Designing a nanobody against PilP

A lone tryptophan sits among small alanines on a stretch of beta strands in PilP, a type IV pilus assembly protein from Rhodobacterales. That patch was the site for this nanobody. All structures and changes in binding here were predicted, not measured.

The target sequence, possibly one domain of the protein: MAESQTPKNVADTATIRAEIDLRRLSLLGVMGTEENPSALLRLPSGETAKVEPGTQVGRQVVAAIDDRGLALADHTGRTTWIQMPETRRGS

The starting nanobody: QVQLVESGGGSVQAGGSLRLSCAASGSTSSIKTMAWFRQAPGKGREGVAVIGSTPLYADAVKGRFTISQDNAKNTLYLQMNSLKPEDTAMYYCAASHHRLTFPNQIYPDLFAYWGQGTQVTVSS

A model of the two together, with the target as the first chain:
Amino acid sequence: MAESQTPKNVADTATIRAEIDLRRLSLLGVMGTEENPSALLRLPSGETAKVEPGTQVGRQVVAAIDDRGLALADHTGRTTWIQMPETRRGS
Amino acid sequence: QVQLVESGGGSVQAGGSLRLSCAASGSTSSIKTMAWFRQAPGKGREGVAVIGSTPLYADAVKGRFTISQDNAKNTLYLQMNSLKPEDTAMYYCAASHHRLTFPNQIYPDLFAYWGQGTQVTVSS
Repeated sequence: MAESQTPKNVADTATIRAEIDLRRLSLLGVMGTEENPSALLRLPSGETAKVEPGTQVGRQVVAAIDDRGLALADHTGRTTWIQMPETRRGS
Repeated sequence: QVQLVESGGGSVQAGGSLRLSCAASGSTSSIKTMAWFRQAPGKGREGVAVIGSTPLYADAVKGRFTISQDNAKNTLYLQMNSLKPEDTAMYYCAASHHRLTFPNQIYPDLFAYWGQGTQVTVSS
């Protein structure tokens, strides 16, 4: 079984408008400055997307980013936090 | 654990000015972001301004309102100049433990603590 795979350049693609299962989103990292933050998300498809405040993710928009997580807002303005995964092996 | 108390509301004619204050008490050292919201009758709560190194303002108030903070007193201010009848609303102070960076909309759901509000009424 050979996997011939060109890495997709998913960063800035505007097609993150499909409905997304938020339970399957992962926050991989937060970067940038406090004034201009960005984050890397792993989408349910397995693809990685770079986002910033205002980026649309499925039916949601990135409402805020801080050093511990990312908030998504729906069309009513209700927000959901996605936090960095905890490291369980370090206890 | 955090209490917020607004003051400074009242009635004023169009073109006038008011200054709102929000005194924070309790576990205030854990507050990272503070903001002003407003709610007009029959409408949802709308973000007005967020304090920060570069404050963020709603488009409707830019150039007329100024948010500021006295770090020593844990007091947030909103200076409202050139008031218009459409500024009539209940004004709320809000606080979050998160250091938030917003795009161009201020989401109320991200704030855990709220004052009871102070009424601002601007007559023509």

Numbering is sequential along each chain, not an antibody scheme. The binder relied mainly on CDR3, whose H98, L100 and L110 rested against the target's tryptophan, W81. Its R99 formed a salt bridge with E34 in a target loop.

Step 1. T101R and D109F, applied to the starting binder, yielded a far looser predicted binder. In CDR3, T101 had hydrogen-bonded to the backbone of target E34 and leaned on P37, while D109 had bonded to the backbone and side chain of target T79. The variant could not be placed reliably. Arginine may have been too long, and phenylalanine cannot make those bonds, but neither edit was isolated.

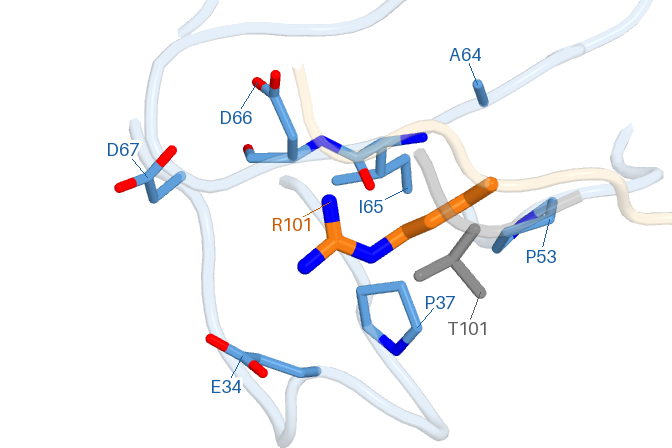
T101R near target E34 and P37, with the variant laid onto the earlier pose, the old side chain gray, the new one orange and target residues blue. Here and below, any dashes link polar atoms that lie close in one sampled model; a bond that most other predictions lack is treated as absent in the text.

Step 2. Introducing S53K, P103Q and D109Y brought a steep decline in predicted binding. S53, in CDR2, had hydrogen-bonded to target E35, and P103, in CDR3, had nestled against target P53, G54 and A63. All three replacements were larger, and with no dependable model of the complex, the blame could not be divided.

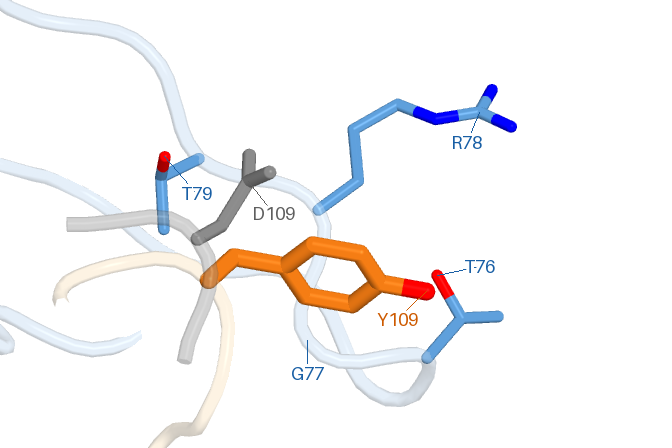
D109Y beside target G77, R78 and T79.

Step 3. The computed affinity of the P103G and Y107L variant came out far behind the starting design. The ring of Y107, in CDR3, had covered target A63, A73, G77 and T79. Shrinking it along with the proline may have removed too much contact around A63, though the binding mode was uncertain.

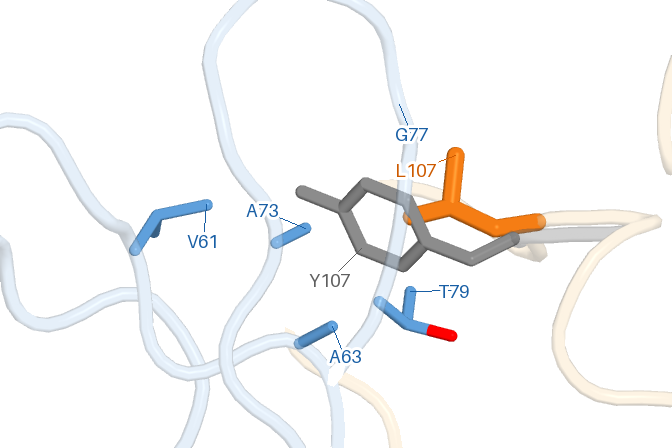
Y107L over target A63, A73, G77 and T79.

Step 4. Relative to the starting design, L100Y weakened the predicted association. The leucine had lain against target W81. An aromatic ring can be a good partner for tryptophan, but no trustworthy pose emerged to explain the loss.

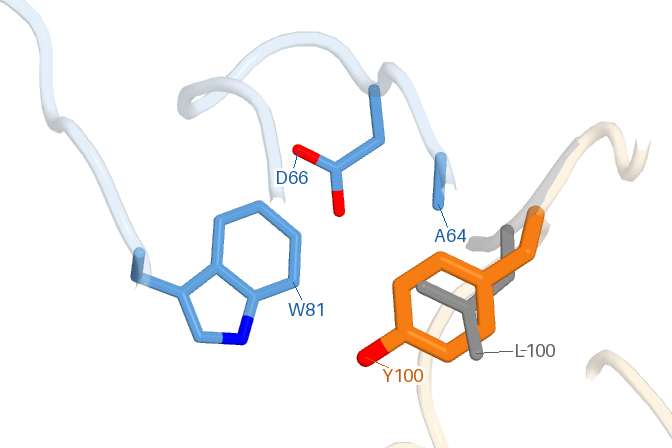
L100Y near target A64, D66 and W81.

Step 5. Next came P103I, and predicted affinity worsened sharply, leaving no credible pose. A branched side chain may have crowded the spot by target P53, G54 and A63, or bent CDR3 unfavorably.

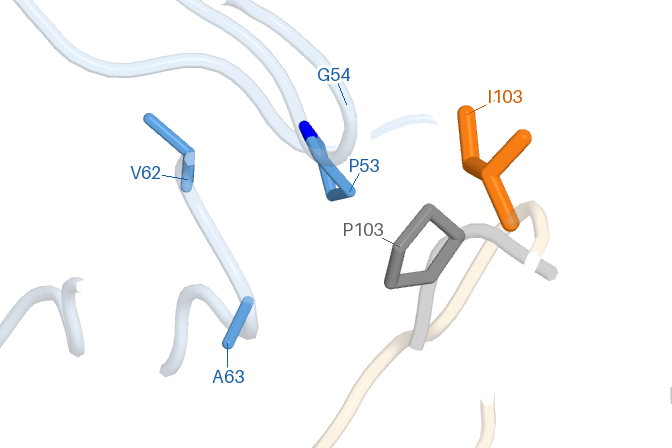
P103I beside target P53, G54 and A63.

Step 6. T101S with F102S seemed to leave predicted affinity intact. Serine 101 lost the bond to target E34 and only grazed E35, P37 and P53, while both residues tried at 102 merely brushed P53 and A63. Neither original side chain looked essential here, but the starting design was kept.

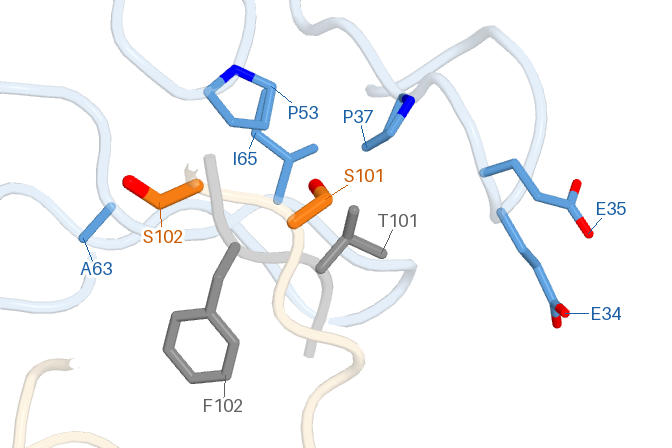
T101S and F102S near target E34, P37, P53 and A63.

Step 7. S53A, H97D and Q105K together yielded a tighter predicted binder. A53 traded the hydrogen bond to target E35 for packing against E34. In CDR3, D97 made a backbone hydrogen bond to target R68, where histidine had had no stable contact, and neighboring H98 now bonded to and lay against R68 too. K105, like the glutamine before it, had no lasting contact. An acid near arginine plausibly helped, though no edit was tested alone. All three were carried forward.

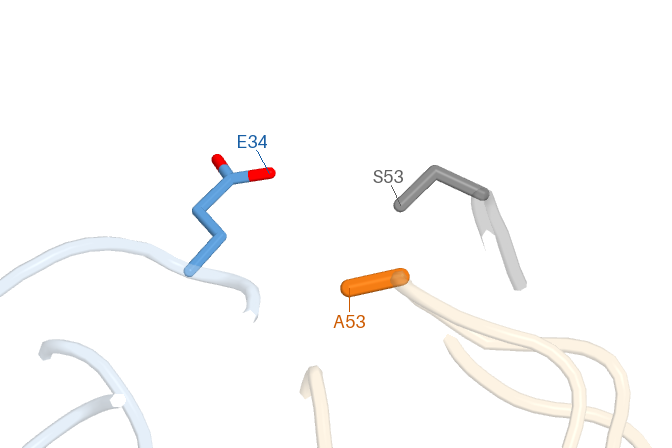
S53A beside target E34, with the old binder laid onto the new pose.

Step 8. Introducing A53V and L110T led to a decline in predicted binding from the best design so far. V53 reached both target E34 and E35. However, L110 had by now spanned target A63, A71, T79 and W81, and the smaller, more polar threonine kept only W81. Binder Y107 also lost G77, and D109 lost a bond to T79, suggesting that this end of CDR3 had loosened.

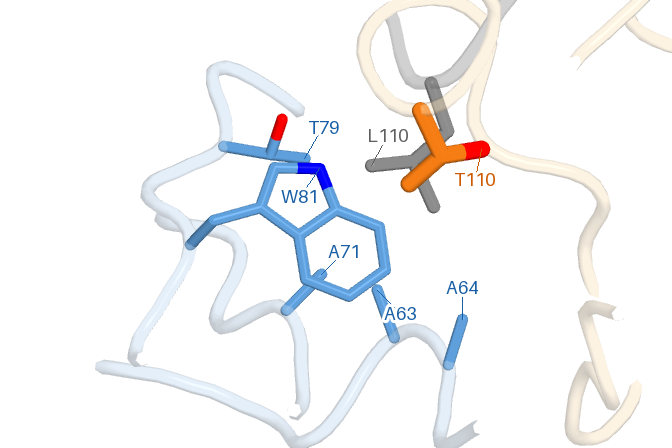
L110T near target A63, A71, T79 and W81.

Step 9. The computed affinity of the T54K and Y107L variant came out about even. In CDR2, T54 had only skimmed target E35, and lysine found no steady partner. L107 lightly touched the patch that tyrosine had covered. Binder L110 lost A63 and A71, while T101 gained target P53, perhaps in compensation. Neither edit was kept.

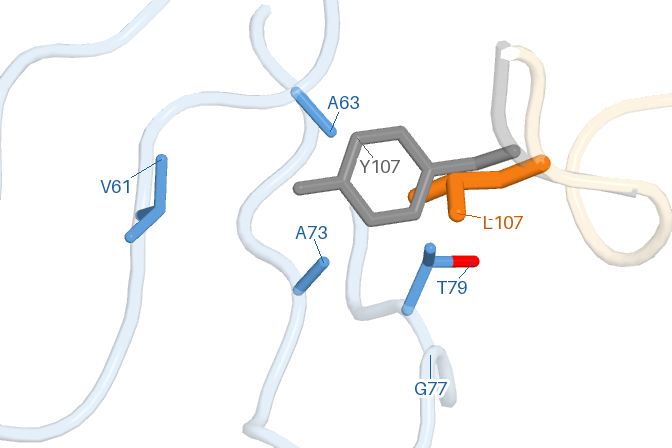
Y107L beside target A63, A73, G77 and T79.

Step 10. Relative to the best design so far, P103A with L110I greatly weakened the predicted association. Alanine dropped the ring that had met target P53, G54 and A63, and isoleucine moved a branch closer to the backbone where leucine had reached W81. Without a reliable pose, either could have been responsible.

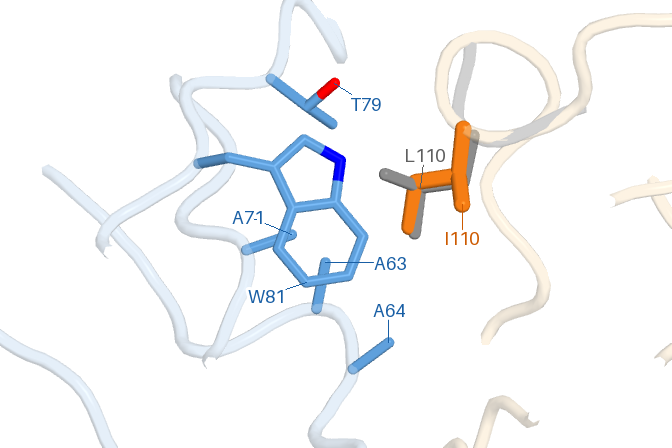
L110I near target A63, A71, T79 and W81.

Step 11. With D109P, predicted affinity worsened. Proline made only glancing contact with target G77 and T79, and binder L110 slipped off A63. Having neither a carboxylate nor a backbone NH, proline could not replace the aspartate's hydrogen bonds to T79, the likely cause of the loss.

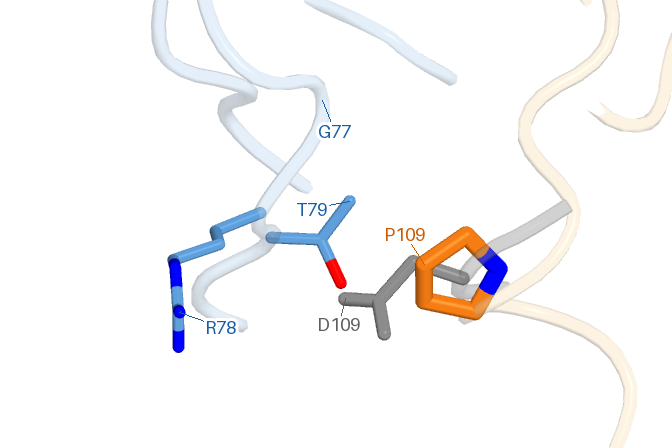
D109P beside target G77, R78 and T79.

Step 12. L100V, T101Y and F102N seemed to diminish predicted affinity severely. In the best design so far, L100 had rested on target A64 and W81, and F102 on A64. The edits cut back both hydrophobic side chains and put a large ring by target E34 and P37. The modelled complex was too uncertain to separate these effects.

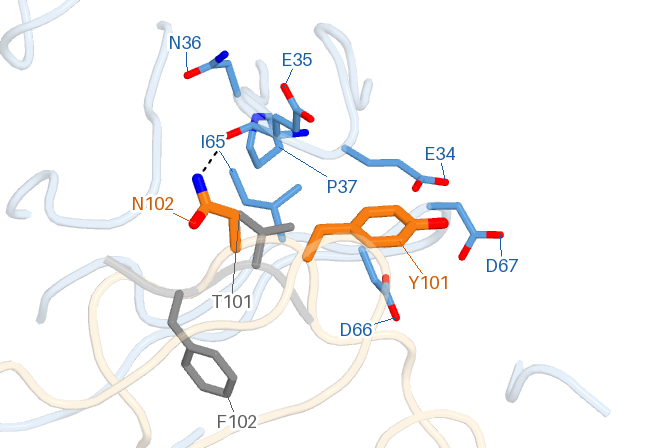
T101Y and F102N near target E34, P37 and I65.

Step 13. S96T and P103G yielded a tighter predicted binder, and both were carried forward. Position 96, in CDR3, had no stable target contact before or after. G103 only brushed target P53, G54 and A63, and binder H98 lost its contacts with R68 and its packing on D66. The contacts did not explain the gain. Glycine may have let the loop settle differently, but since it had also been in the step 3 variant, any benefit depended on the surrounding sequence.

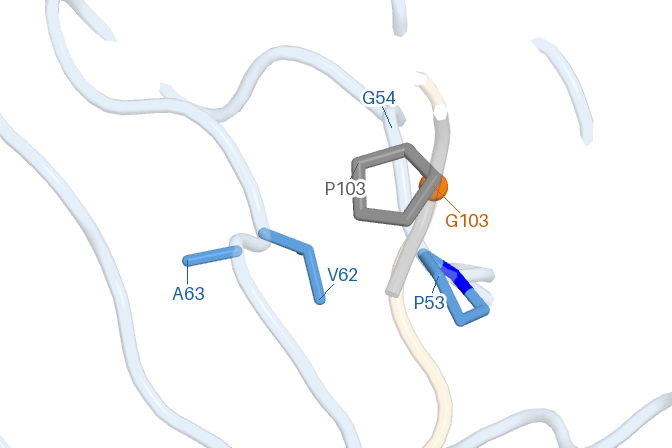
P103G beside target P53, G54 and A63.

Step 14. Introducing L110R produced a large decline in predicted binding, with no convincing pose. Leucine had been sitting against target A71, T79 and W81, a largely nonpolar surface that probably could not accommodate a long, charged side chain.

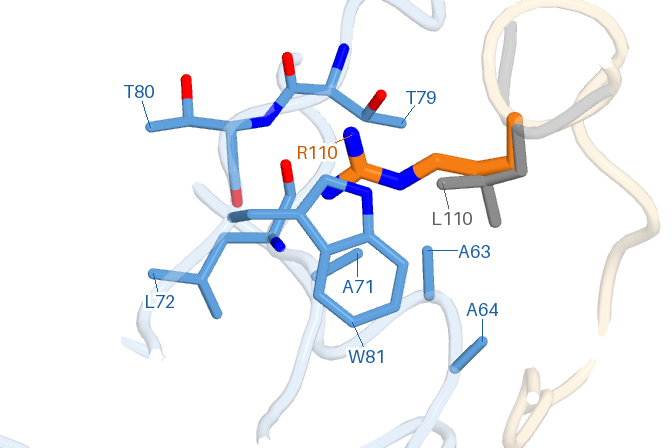
L110R near target A71, T79 and W81, with the variant laid onto the earlier pose.

Step 15. The computed affinity of the L100Y variant came out ahead of the best design so far, and the edit was kept. Tyrosine met the same target residues as leucine had: A64, D66 and W81. Binder G103 gained a backbone-to-backbone hydrogen bond with target A63, while L110 let go of A71 and W81. The same edit had hurt in step 4, so the intervening edits, perhaps the flexible glycine, apparently let CDR3 accommodate the ring.

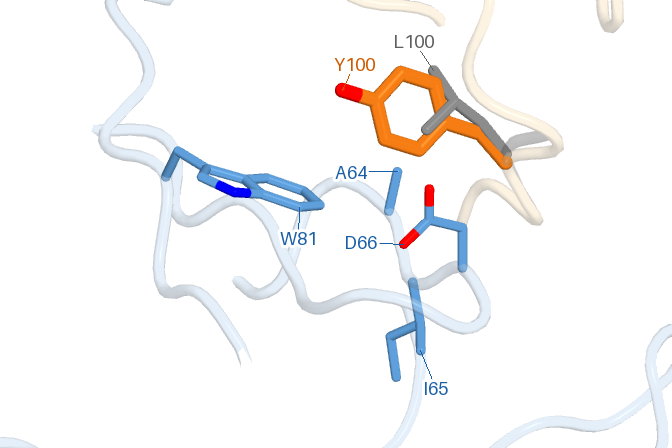
L100Y against target A64, D66 and W81.

Step 16. Relative to the best design so far, Y100L, T101Y and D109E greatly weakened the predicted association. They undid the previous gain and replaced two hydrogen-bonding residues. T101 had been bonded to the backbones of target E34 and I65, and D109 to T79. Glutamate kept the charge but may have been too long, though no firm pose was available to check.

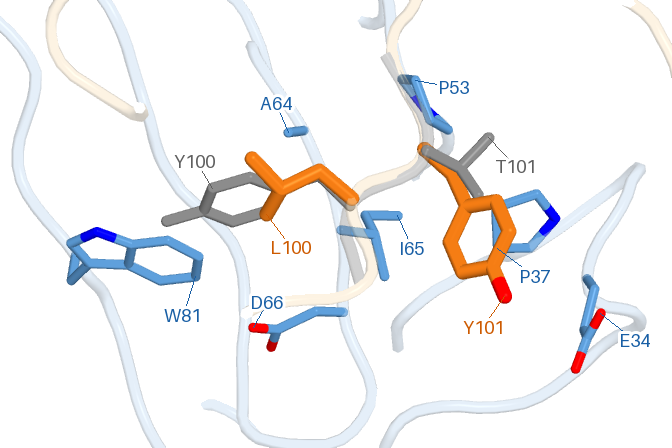
T101Y and Y100L near target E34, P37, I65 and W81.

The best design overall came from step 15 and carried S53A, S96T, H97D, L100Y, P103G and Q105K. It was predicted to bind far better than the start, with a confidently modelled interface.

Its sequence: QVQLVESGGGSVQAGGSLRLSCAASGSTSSIKTMAWFRQAPGKGREGVAVIGATPLYADAVKGRFTISQDNAKNTLYLQMNSLKPEDTAMYYCAATDHRYTFGNKIYPDLFAYWGQGTQVTVSS

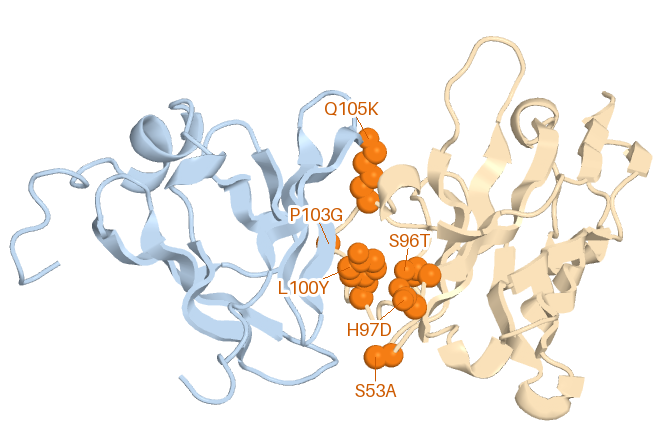
The whole final complex, with the target pale blue, the binder pale orange and side chains that differ from the start as orange spheres.

The predictions favored an interface carried by CDR3. Binder H98 and residue 100 covered target W81, with H98 bonding to D66, and R99 paired with E34. Tyrosine was preferred at 100 only in the later design, where binder T101 and G103 made backbone bonds to target I65 and A63. The models also favored a small hydroxyl residue at 101, aspartate at 109 to grip T79, and leucine at 110. Tyrosine or leucine could serve at 107, depending on context.

Changes to avoid, by these predictions, were isoleucine at 103, proline at 109 and arginine at 110. Large residues at 101 and 109 also looked risky, though they were only tried alongside other edits.